Minibinder mutants against thioredoxin

The target was thioredoxin: MSIHIKDSEDLNTRLSDAGDKLVVIDFMATWCGPCKVVGPKLDEIANEMADSIVVLKVDVDECEEIATEYNINTMPTFVFVKNKKTLEQFSGANVEKLRTTILKHK

The starting binder was: DEEFLRRLEGFDEEELEANFRFQMRIAYRRFVRDLRRSGGGESPAELLRRFLRRLAEIAALFEILFRRVRQ

The two are predicted to dock like this:
Amino acid sequence: MSIHIKDSEDLNTRLSDAGDKLVVIDFMATWCGPCKVVGPKLDEIANEMADSIVVLKVDVDECEEIATEYNINTMPTFVFVKNKKTLEQFSGANVEKLRTTILKHK
Amino acid sequence: DEEFLRRLEGFDEEELEANFRFQMRIAYRRFVRDLRRSGGGESPAELLRRFLRRLAEIAALFEILFRRVRQ
Repeated sequence: MSIHIKDSEDLNTRLSDAGDKLVVIDFMATWCGPCKVVGPKLDEIANEMADSIVVLKVDVDECEEIATEYNINTMPTFVFVKNKKTLEQFSGANVEKLRTTILKHK
Repeated sequence: DEEFLRRLEGFDEEELEANFRFQMRIAYRRFVRDLRRSGGGESPAELLRRFLRRLAEIAALFEILFRRVRQ
């Protein structure tokens, strides 16, 4: 189950709670068709690697401050964070790229 | 630009309208944030020009997308 972020404070708390796990932040919108396709597939990958990764979902319409802070211009955008350090960021609904990037940083 | 257009080719008109509103809102919020931080290397006039340039870019890109979806 992915965690839906409510605001910046919630995001900061979840990043701290993740410990040494890889955090995958999925910037999405309910009106974004590709987001609806890739989101469940990311959840499947997270279930396969539940001990290694945490998935956070940020709705750009509900969390405009976070989207602004991370300079999000397109959806979906995935940001990879470990120990509060951004490791990588890319956009697009490429499931294989998601999988390889997760394996790279977990 | 072309990558942005490519990612949105499959969107219907309603989805494009929602994305357009998002692009406009985020551009404005970024501009306001940068004005508030004013200790950086950019003057308010430079920030305003950057914001207006971004608005023009958004308008140009979405004009293309809306034209395509209506064909």

All structures were computed, and every change in binding reflects how a structure prediction model rated that mutant's interface, not a measurement.

The starting binder was the first template. F22W+I26W+R33L changed its second helix, where F22 lay against target W31, V60 and M75, I26 against A67 and T68, and R33 hydrogen-bonded to the T68 backbone. Predicted binding was weaker. The mutant could not be placed reliably, perhaps because two tryptophans crowded the same helix face.

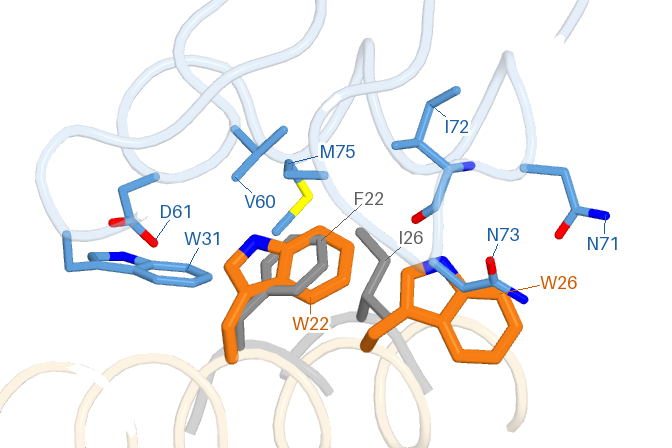
F22W and I26W near target W31, V60, I72 and M75, with old side chains gray, new ones orange and target residues blue. The close-ups each come from a single predicted structure, whose polar contacts are dashed; the text counts only contacts that most of the models share.

In F11I+N19F+R25A, the replaced F11 had touched target W31 and P34, N19 had touched W31, and R25 had formed salt bridges with D61 and E64. The modelled interaction got much weaker, and its geometry was uncertain. Alanine cannot pair with those acids, which may account for part of the loss.

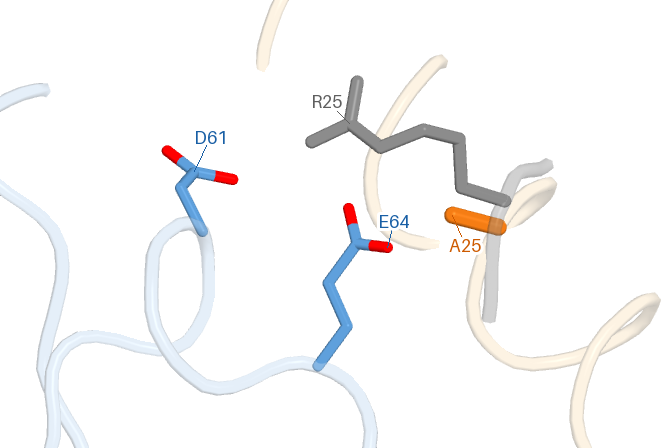
R25A, laid onto the template's pose, with target D61 and E64.

R7H+F11S+N19V altered the binder's hydrogen bond from R7 to the target S91 backbone, along with the F11 and N19 contacts around W31. This mutant ranked lower and had no dependable pose. Histidine has less reach than arginine, and serine offers little nonpolar surface, so either could have loosened this end of the interface.

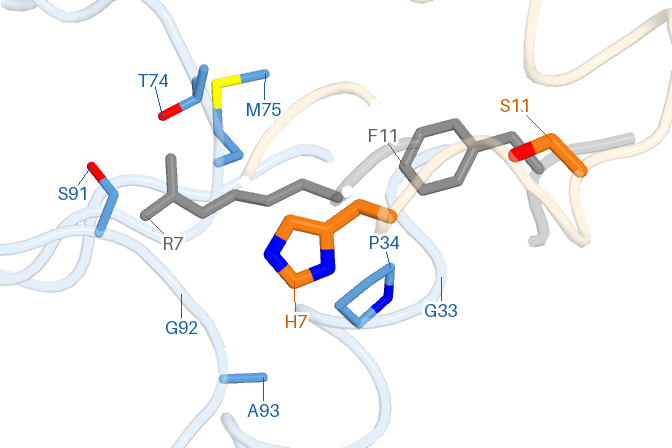
R7H and F11S near target P34, T74 and S91.

Binder A18 and N19 both rested on target W31, while R29 lay along E64 and E65 and formed a salt bridge with E64. Changing them in A18I+N19D+R29F was predicted to be strongly deleterious. No clear binding mode emerged. One possible cost was putting a charged aspartate against the tryptophan ring.

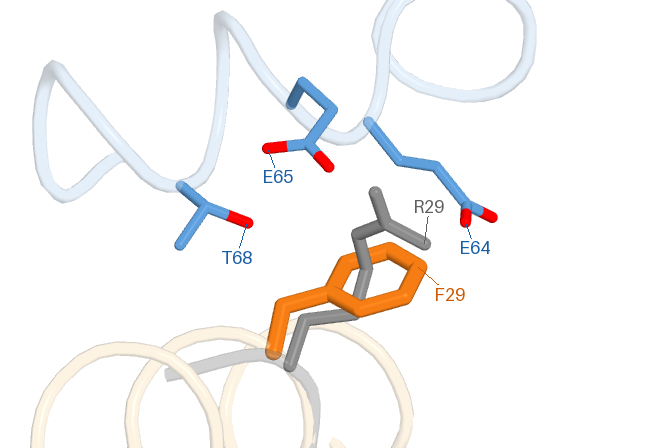
R29F, laid onto the template's pose, with target E64, E65 and T68.

F11Y+N19T+F22T replaced three binder residues that met target W31, with F22 also reaching V60 and M75. Predicted binding was far weaker, and the model did not settle on a pose. Threonine probably covered much less of that hydrophobic patch than F22 had.

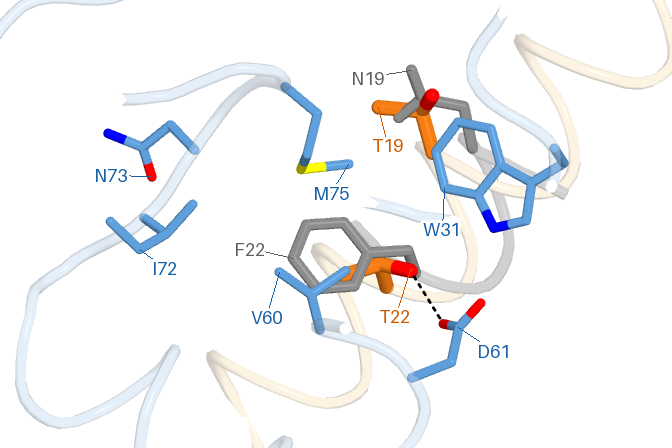
F22T and N19T near target W31, V60 and M75.

R7H+E15D+A18M+N19E combined a change at the binder's link to target S91 with changes at E15, which grazed W31 and G33, and at the W31 contacts A18 and N19. It ranked lower. With no trustworthy pose, the cause remained open, although an acid at position 19 again seemed a poor partner for tryptophan.

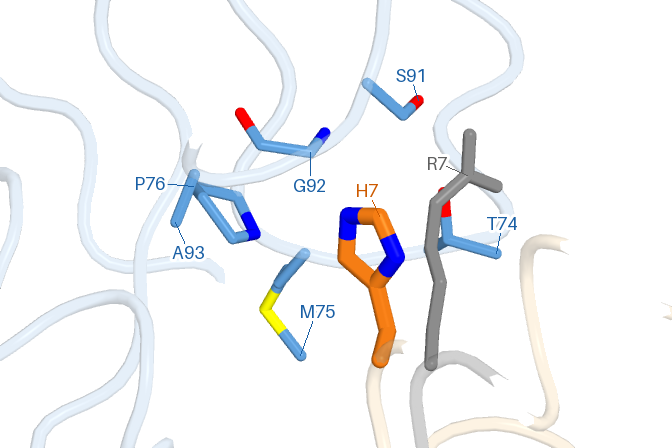
R7H near target T74, S91 and G92.

E15L+Q23G+R29H came next. In the template, E15 had only brushed target W31 and G33, Q23 had hydrogen-bonded to the N73 backbone, and R29 had paired with E64. The modelled interaction got weaker and the placement became unreliable. Glycine lacks the side chain for that hydrogen bond and may also have destabilized the helix.

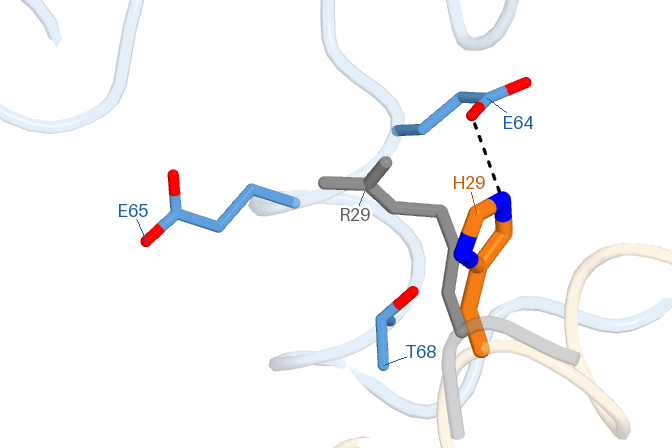
R29H with target E64, E65 and T68.

A18S+F22L+R29Y changed binder residues that contacted target W31 (A18), W31, V60 and M75 (F22), and E64 and E65 (R29). The combination was predicted to be about neutral, and the template was retained. The binder shifted, bringing S18 onto C32 and L22 onto N73, T74 and M75, while Y29 lay against E64. Binder F11 and N19 left W31, but new contacts, including F11 with G92 and E15 with P34, apparently compensated.

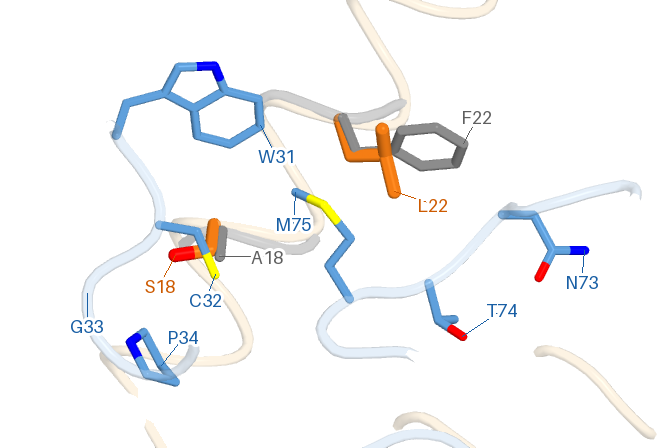
F22L and A18S near target W31, C32, T74 and M75, with the old binder laid onto the new pose.

R7A+E15A+A18Y+R30L replaced the binder's R7 at target S91, E15 and A18 near W31, and R30, which touched N71 and hydrogen-bonded to N73. Predicted binding was weaker, with no well-defined complex. Neither alanine nor leucine can supply an arginine's side-chain hydrogen bonds, a plausible contribution to the decline.

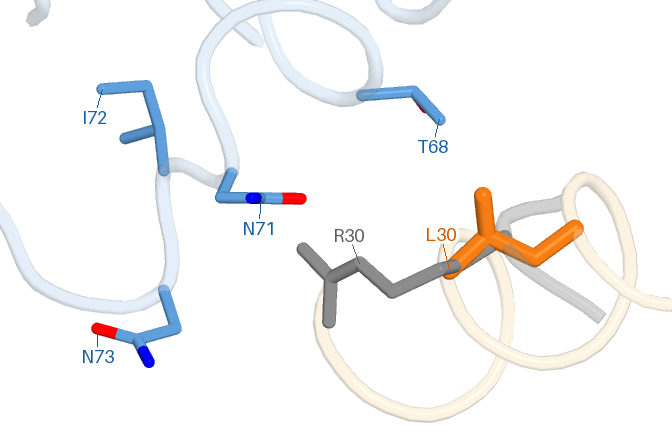
R30L near target T68, N71 and N73.

A18K+N19L+I26T changed two binder residues on target W31 and, in I26, one on A67 and T68. The modelled interaction got stronger, and this mutant became the template. K18 and L19 both lay against W31, L19 also reached T74, and T26 only skimmed T68 and I72. Binder F22 left W31 and gained A67 and I72, while E15 hydrogen-bonded to the G33 backbone. Leucine and the hydrocarbon part of lysine probably suited the tryptophan ring, and the smaller T26 may have made room for F22, but their effects were not separated.

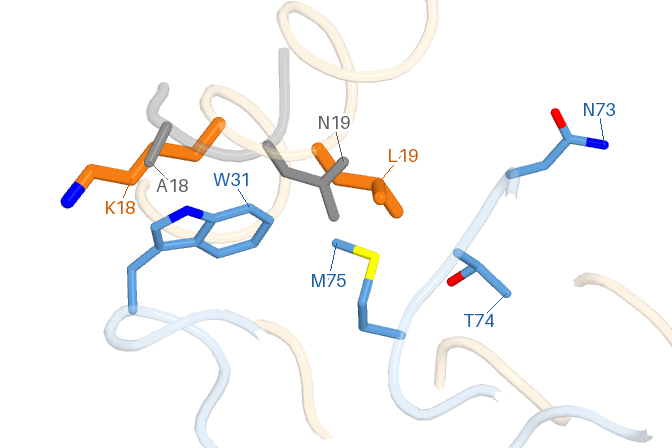
N19L and A18K near target W31, T74 and M75.

On this template, E9 lightly touched target P34, F11 sat on C32 and P34, and L19 spanned W31 and T74. E9K+F11N+L19Y ranked far lower. K9 and N11 made no lasting contact, and Y19 kept only W31. Binder F22 lost A67 and Q23 lost its packing on N73, suggesting a disturbance that extended along the helix.

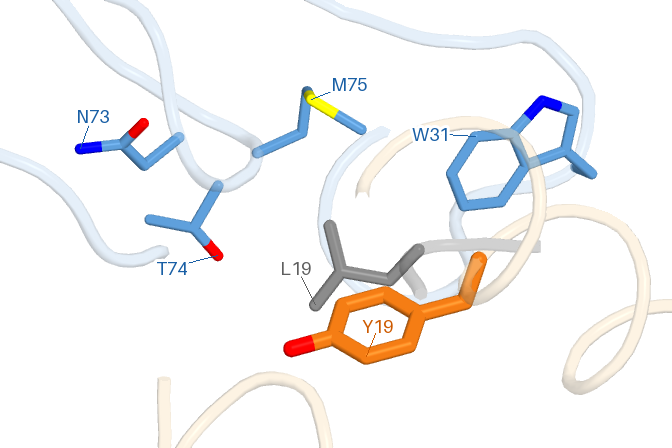
L19Y near target W31, N73 and T74.

E9K+K18N+L19Y repeated two of those mutations, this time keeping binder F11 and replacing K18, which lay on target W31. Predicted binding was again much weaker. N18 and Y19 touched W31, but F11 lost C32, and the same contacts with A67 and N73 disappeared. Since E9 had been marginal to the interface, the bulky Y19 was the likelier shared cause, though it was never tried alone.

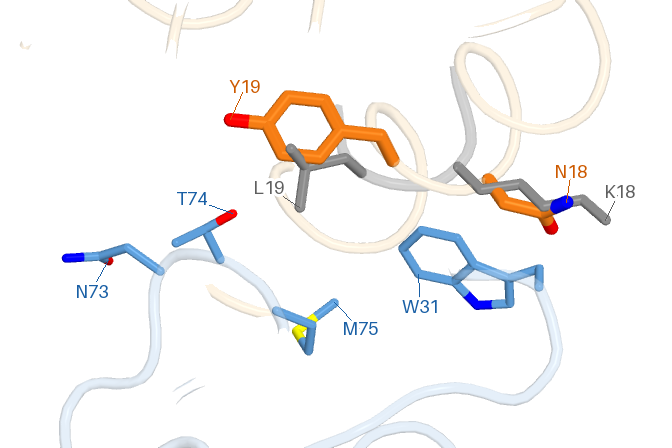
L19Y and K18N near target W31, N73 and T74.

L8V+E15F+R25N changed the binder's faint L8 contact with target T74, the E15 hydrogen bond to the G33 backbone, and the R25 salt bridge with E64. It was predicted to be deleterious. F15 settled against W31 and C32, whereas V8 and N25 had no stable partner and F11 lost C32. The added aromatic packing apparently did not make up for the missing interactions.

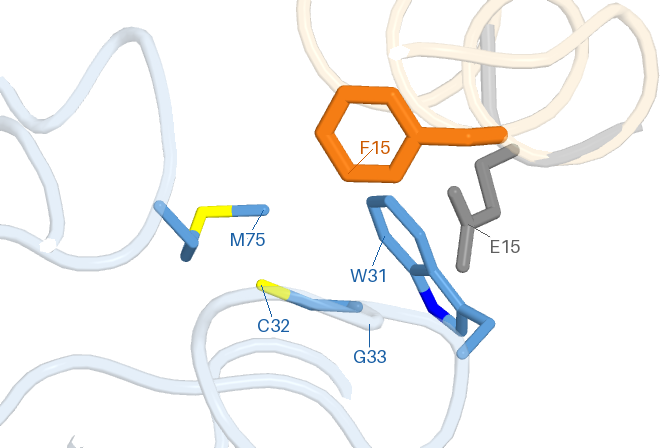
E15F near target W31, C32 and G33.

F11Y+L19M+R30E replaced binder residues on target C32 and P34 (F11), W31 and T74 (L19), and T68 and N71 (R30, hydrogen-bonded to both). The modelled interaction got far weaker. M19 kept the leucine's contacts and added M75, but Y11 held only P34 and E30 hardly reached T68 or N71. The charge reversal probably contributed, since it removed a hydrogen-bond donor and put an acid near an already acidic target helix.

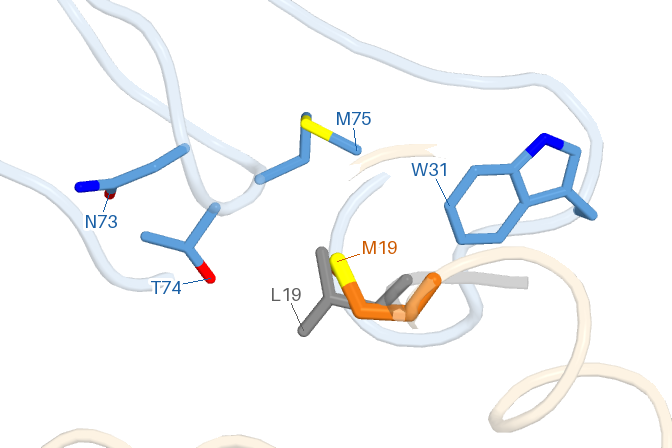
L19M near target W31, T74 and M75.

G10A+R29V+R33M+G39A followed. Binder G10 had grazed target P34, G39 had no regular contact, R29 had paired with E64 and hydrogen-bonded to T68, and R33 had paired with E69. Predicted binding was stronger, and the mutant was adopted as the template. V29 fitted against E64, E65 and T68, M33 lay on T68 and E69, and binder R54 gained a hydrogen bond to N73. Nonpolar packing on threonine and the carbon chains of the glutamates seemed able to replace those salt bridges. The alanines made no steady contact but may have stiffened the binder.

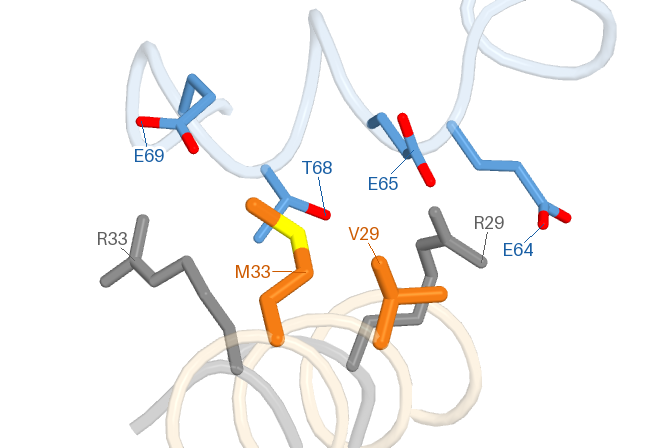
R29V and R33M with target E64, E65, T68 and E69.

F11L+V29A+M33W changed the binder's F11 on target C32 and P34, together with V29 and M33 on the E64 to E69 stretch. It ranked much lower and could not be positioned with confidence. Smaller side chains at 11 and 29 may have left gaps, and tryptophan may have been too large at 33.

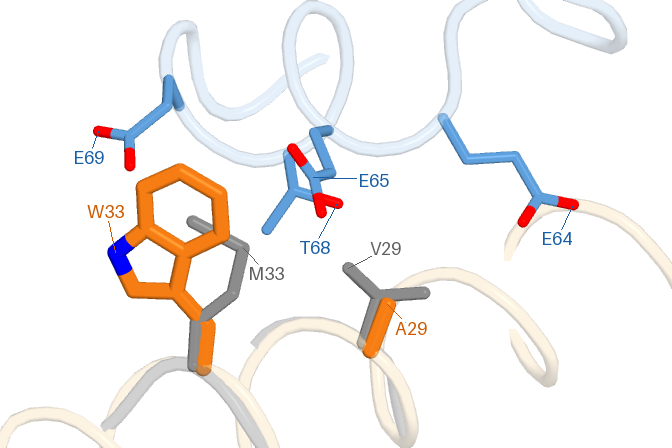
M33W and V29A, laid onto the template's pose, with target E64, E65, T68 and E69.

V32E+A56R+E63R involved one residue in the binder's second helix and two in its third, none in steady contact with the target. The set was predicted to be beneficial and was carried into the template. The new side chains also stayed off the target, and the only added contact was binder R25 packing against E64. The contacts did little to explain the gain, which might have come from the binder's fold or its more positive net charge.

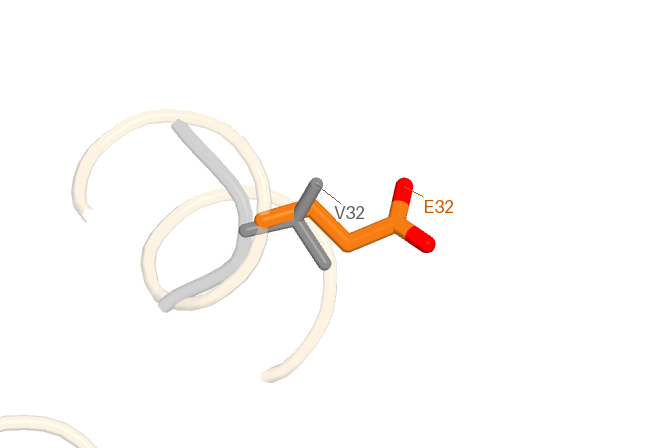
V32E, with no target residue close enough to be drawn.

In F4K+L8M+K18I+L19I, the outgoing F4 had covered target N73 and T74, L8 had brushed T74, and K18 and L19 had rested on W31. Predicted binding was far weaker. K4 lost its hold, M8 remained marginal, and both isoleucines still touched W31. Binder E15 lost its packing on W31, F22 lost A67 and V29 lost E65. Removing the F4 ring or adding β-branched side chains may have changed how the binder sat.

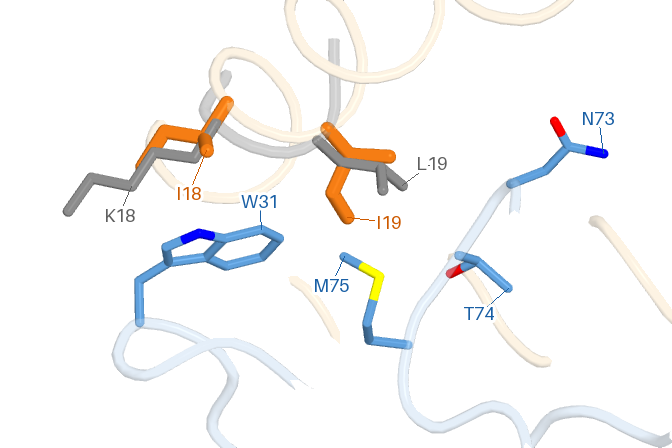
L19I and K18I near target W31 and T74.

E15M+Q23M+V29D+R36Y replaced the binder's hydrogen-bond partners for the target G33 and N73 backbones (E15 and Q23), V29 on E65 and T68, and R36, which paired with E65. The modelled interaction got much weaker, leaving no credible pose. Several polar interactions were given up at once, and D29 was probably repelled by the nearby glutamates.

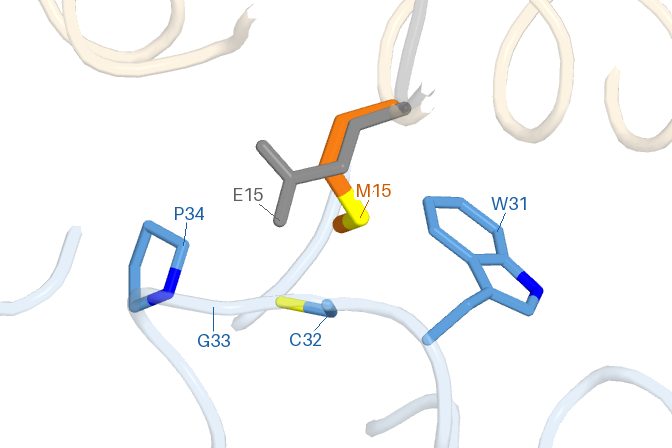
E15M, laid onto the template's pose, near target W31, C32 and G33.

The best design was the template obtained with V32E+A56R+E63R, which also carried A18K+N19L+I26T and G10A+R29V+R33M+G39A. It ranked far higher than the start and had a confidently predicted interface.

Its sequence was: DEEFLRRLEAFDEEELEKLFRFQMRTAYVRFEMDLRRSAGGESPAELLRRFLRRLREIAALFRILFRRVRQ

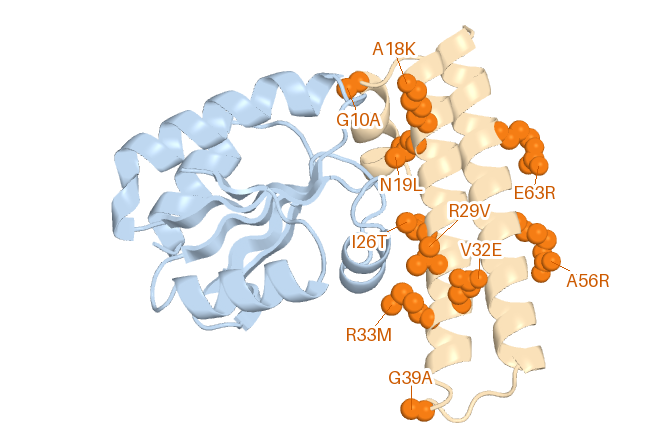
The final complex, with the target pale blue, the binder pale orange and side chains that differ from the start shown as orange spheres.

Because mutations were always combined, the preferences at single positions remained inferences. The predictions favored nonpolar cover around target W31, C32 and P34, supplied by binder F11, L19 and the long chain of K18. They also favored phenylalanine at 22, against target V60, A67, I72 and M75, with a small neighbor at 26, and phenylalanine at 4 against N73 and T74. Along target E64 to E69, the preferred arrangement was valine at binder 29 and methionine at 33 packing on T68, flanked by R25, R36 and R37 pairing with E64, E65 and E69 respectively. Polar side chains completed the modelled interface, with binder E15 hydrogen-bonding to target G33, Q23 and R54 to N73, and R30 to T68 and N71.

The predictions argued against aromatic or acidic residues at binder 19, small polar replacements for F11 or F22, acids at 29 or 30 beside the target's acidic helix, and giving up the polar contacts of E15, Q23, R25 or R30.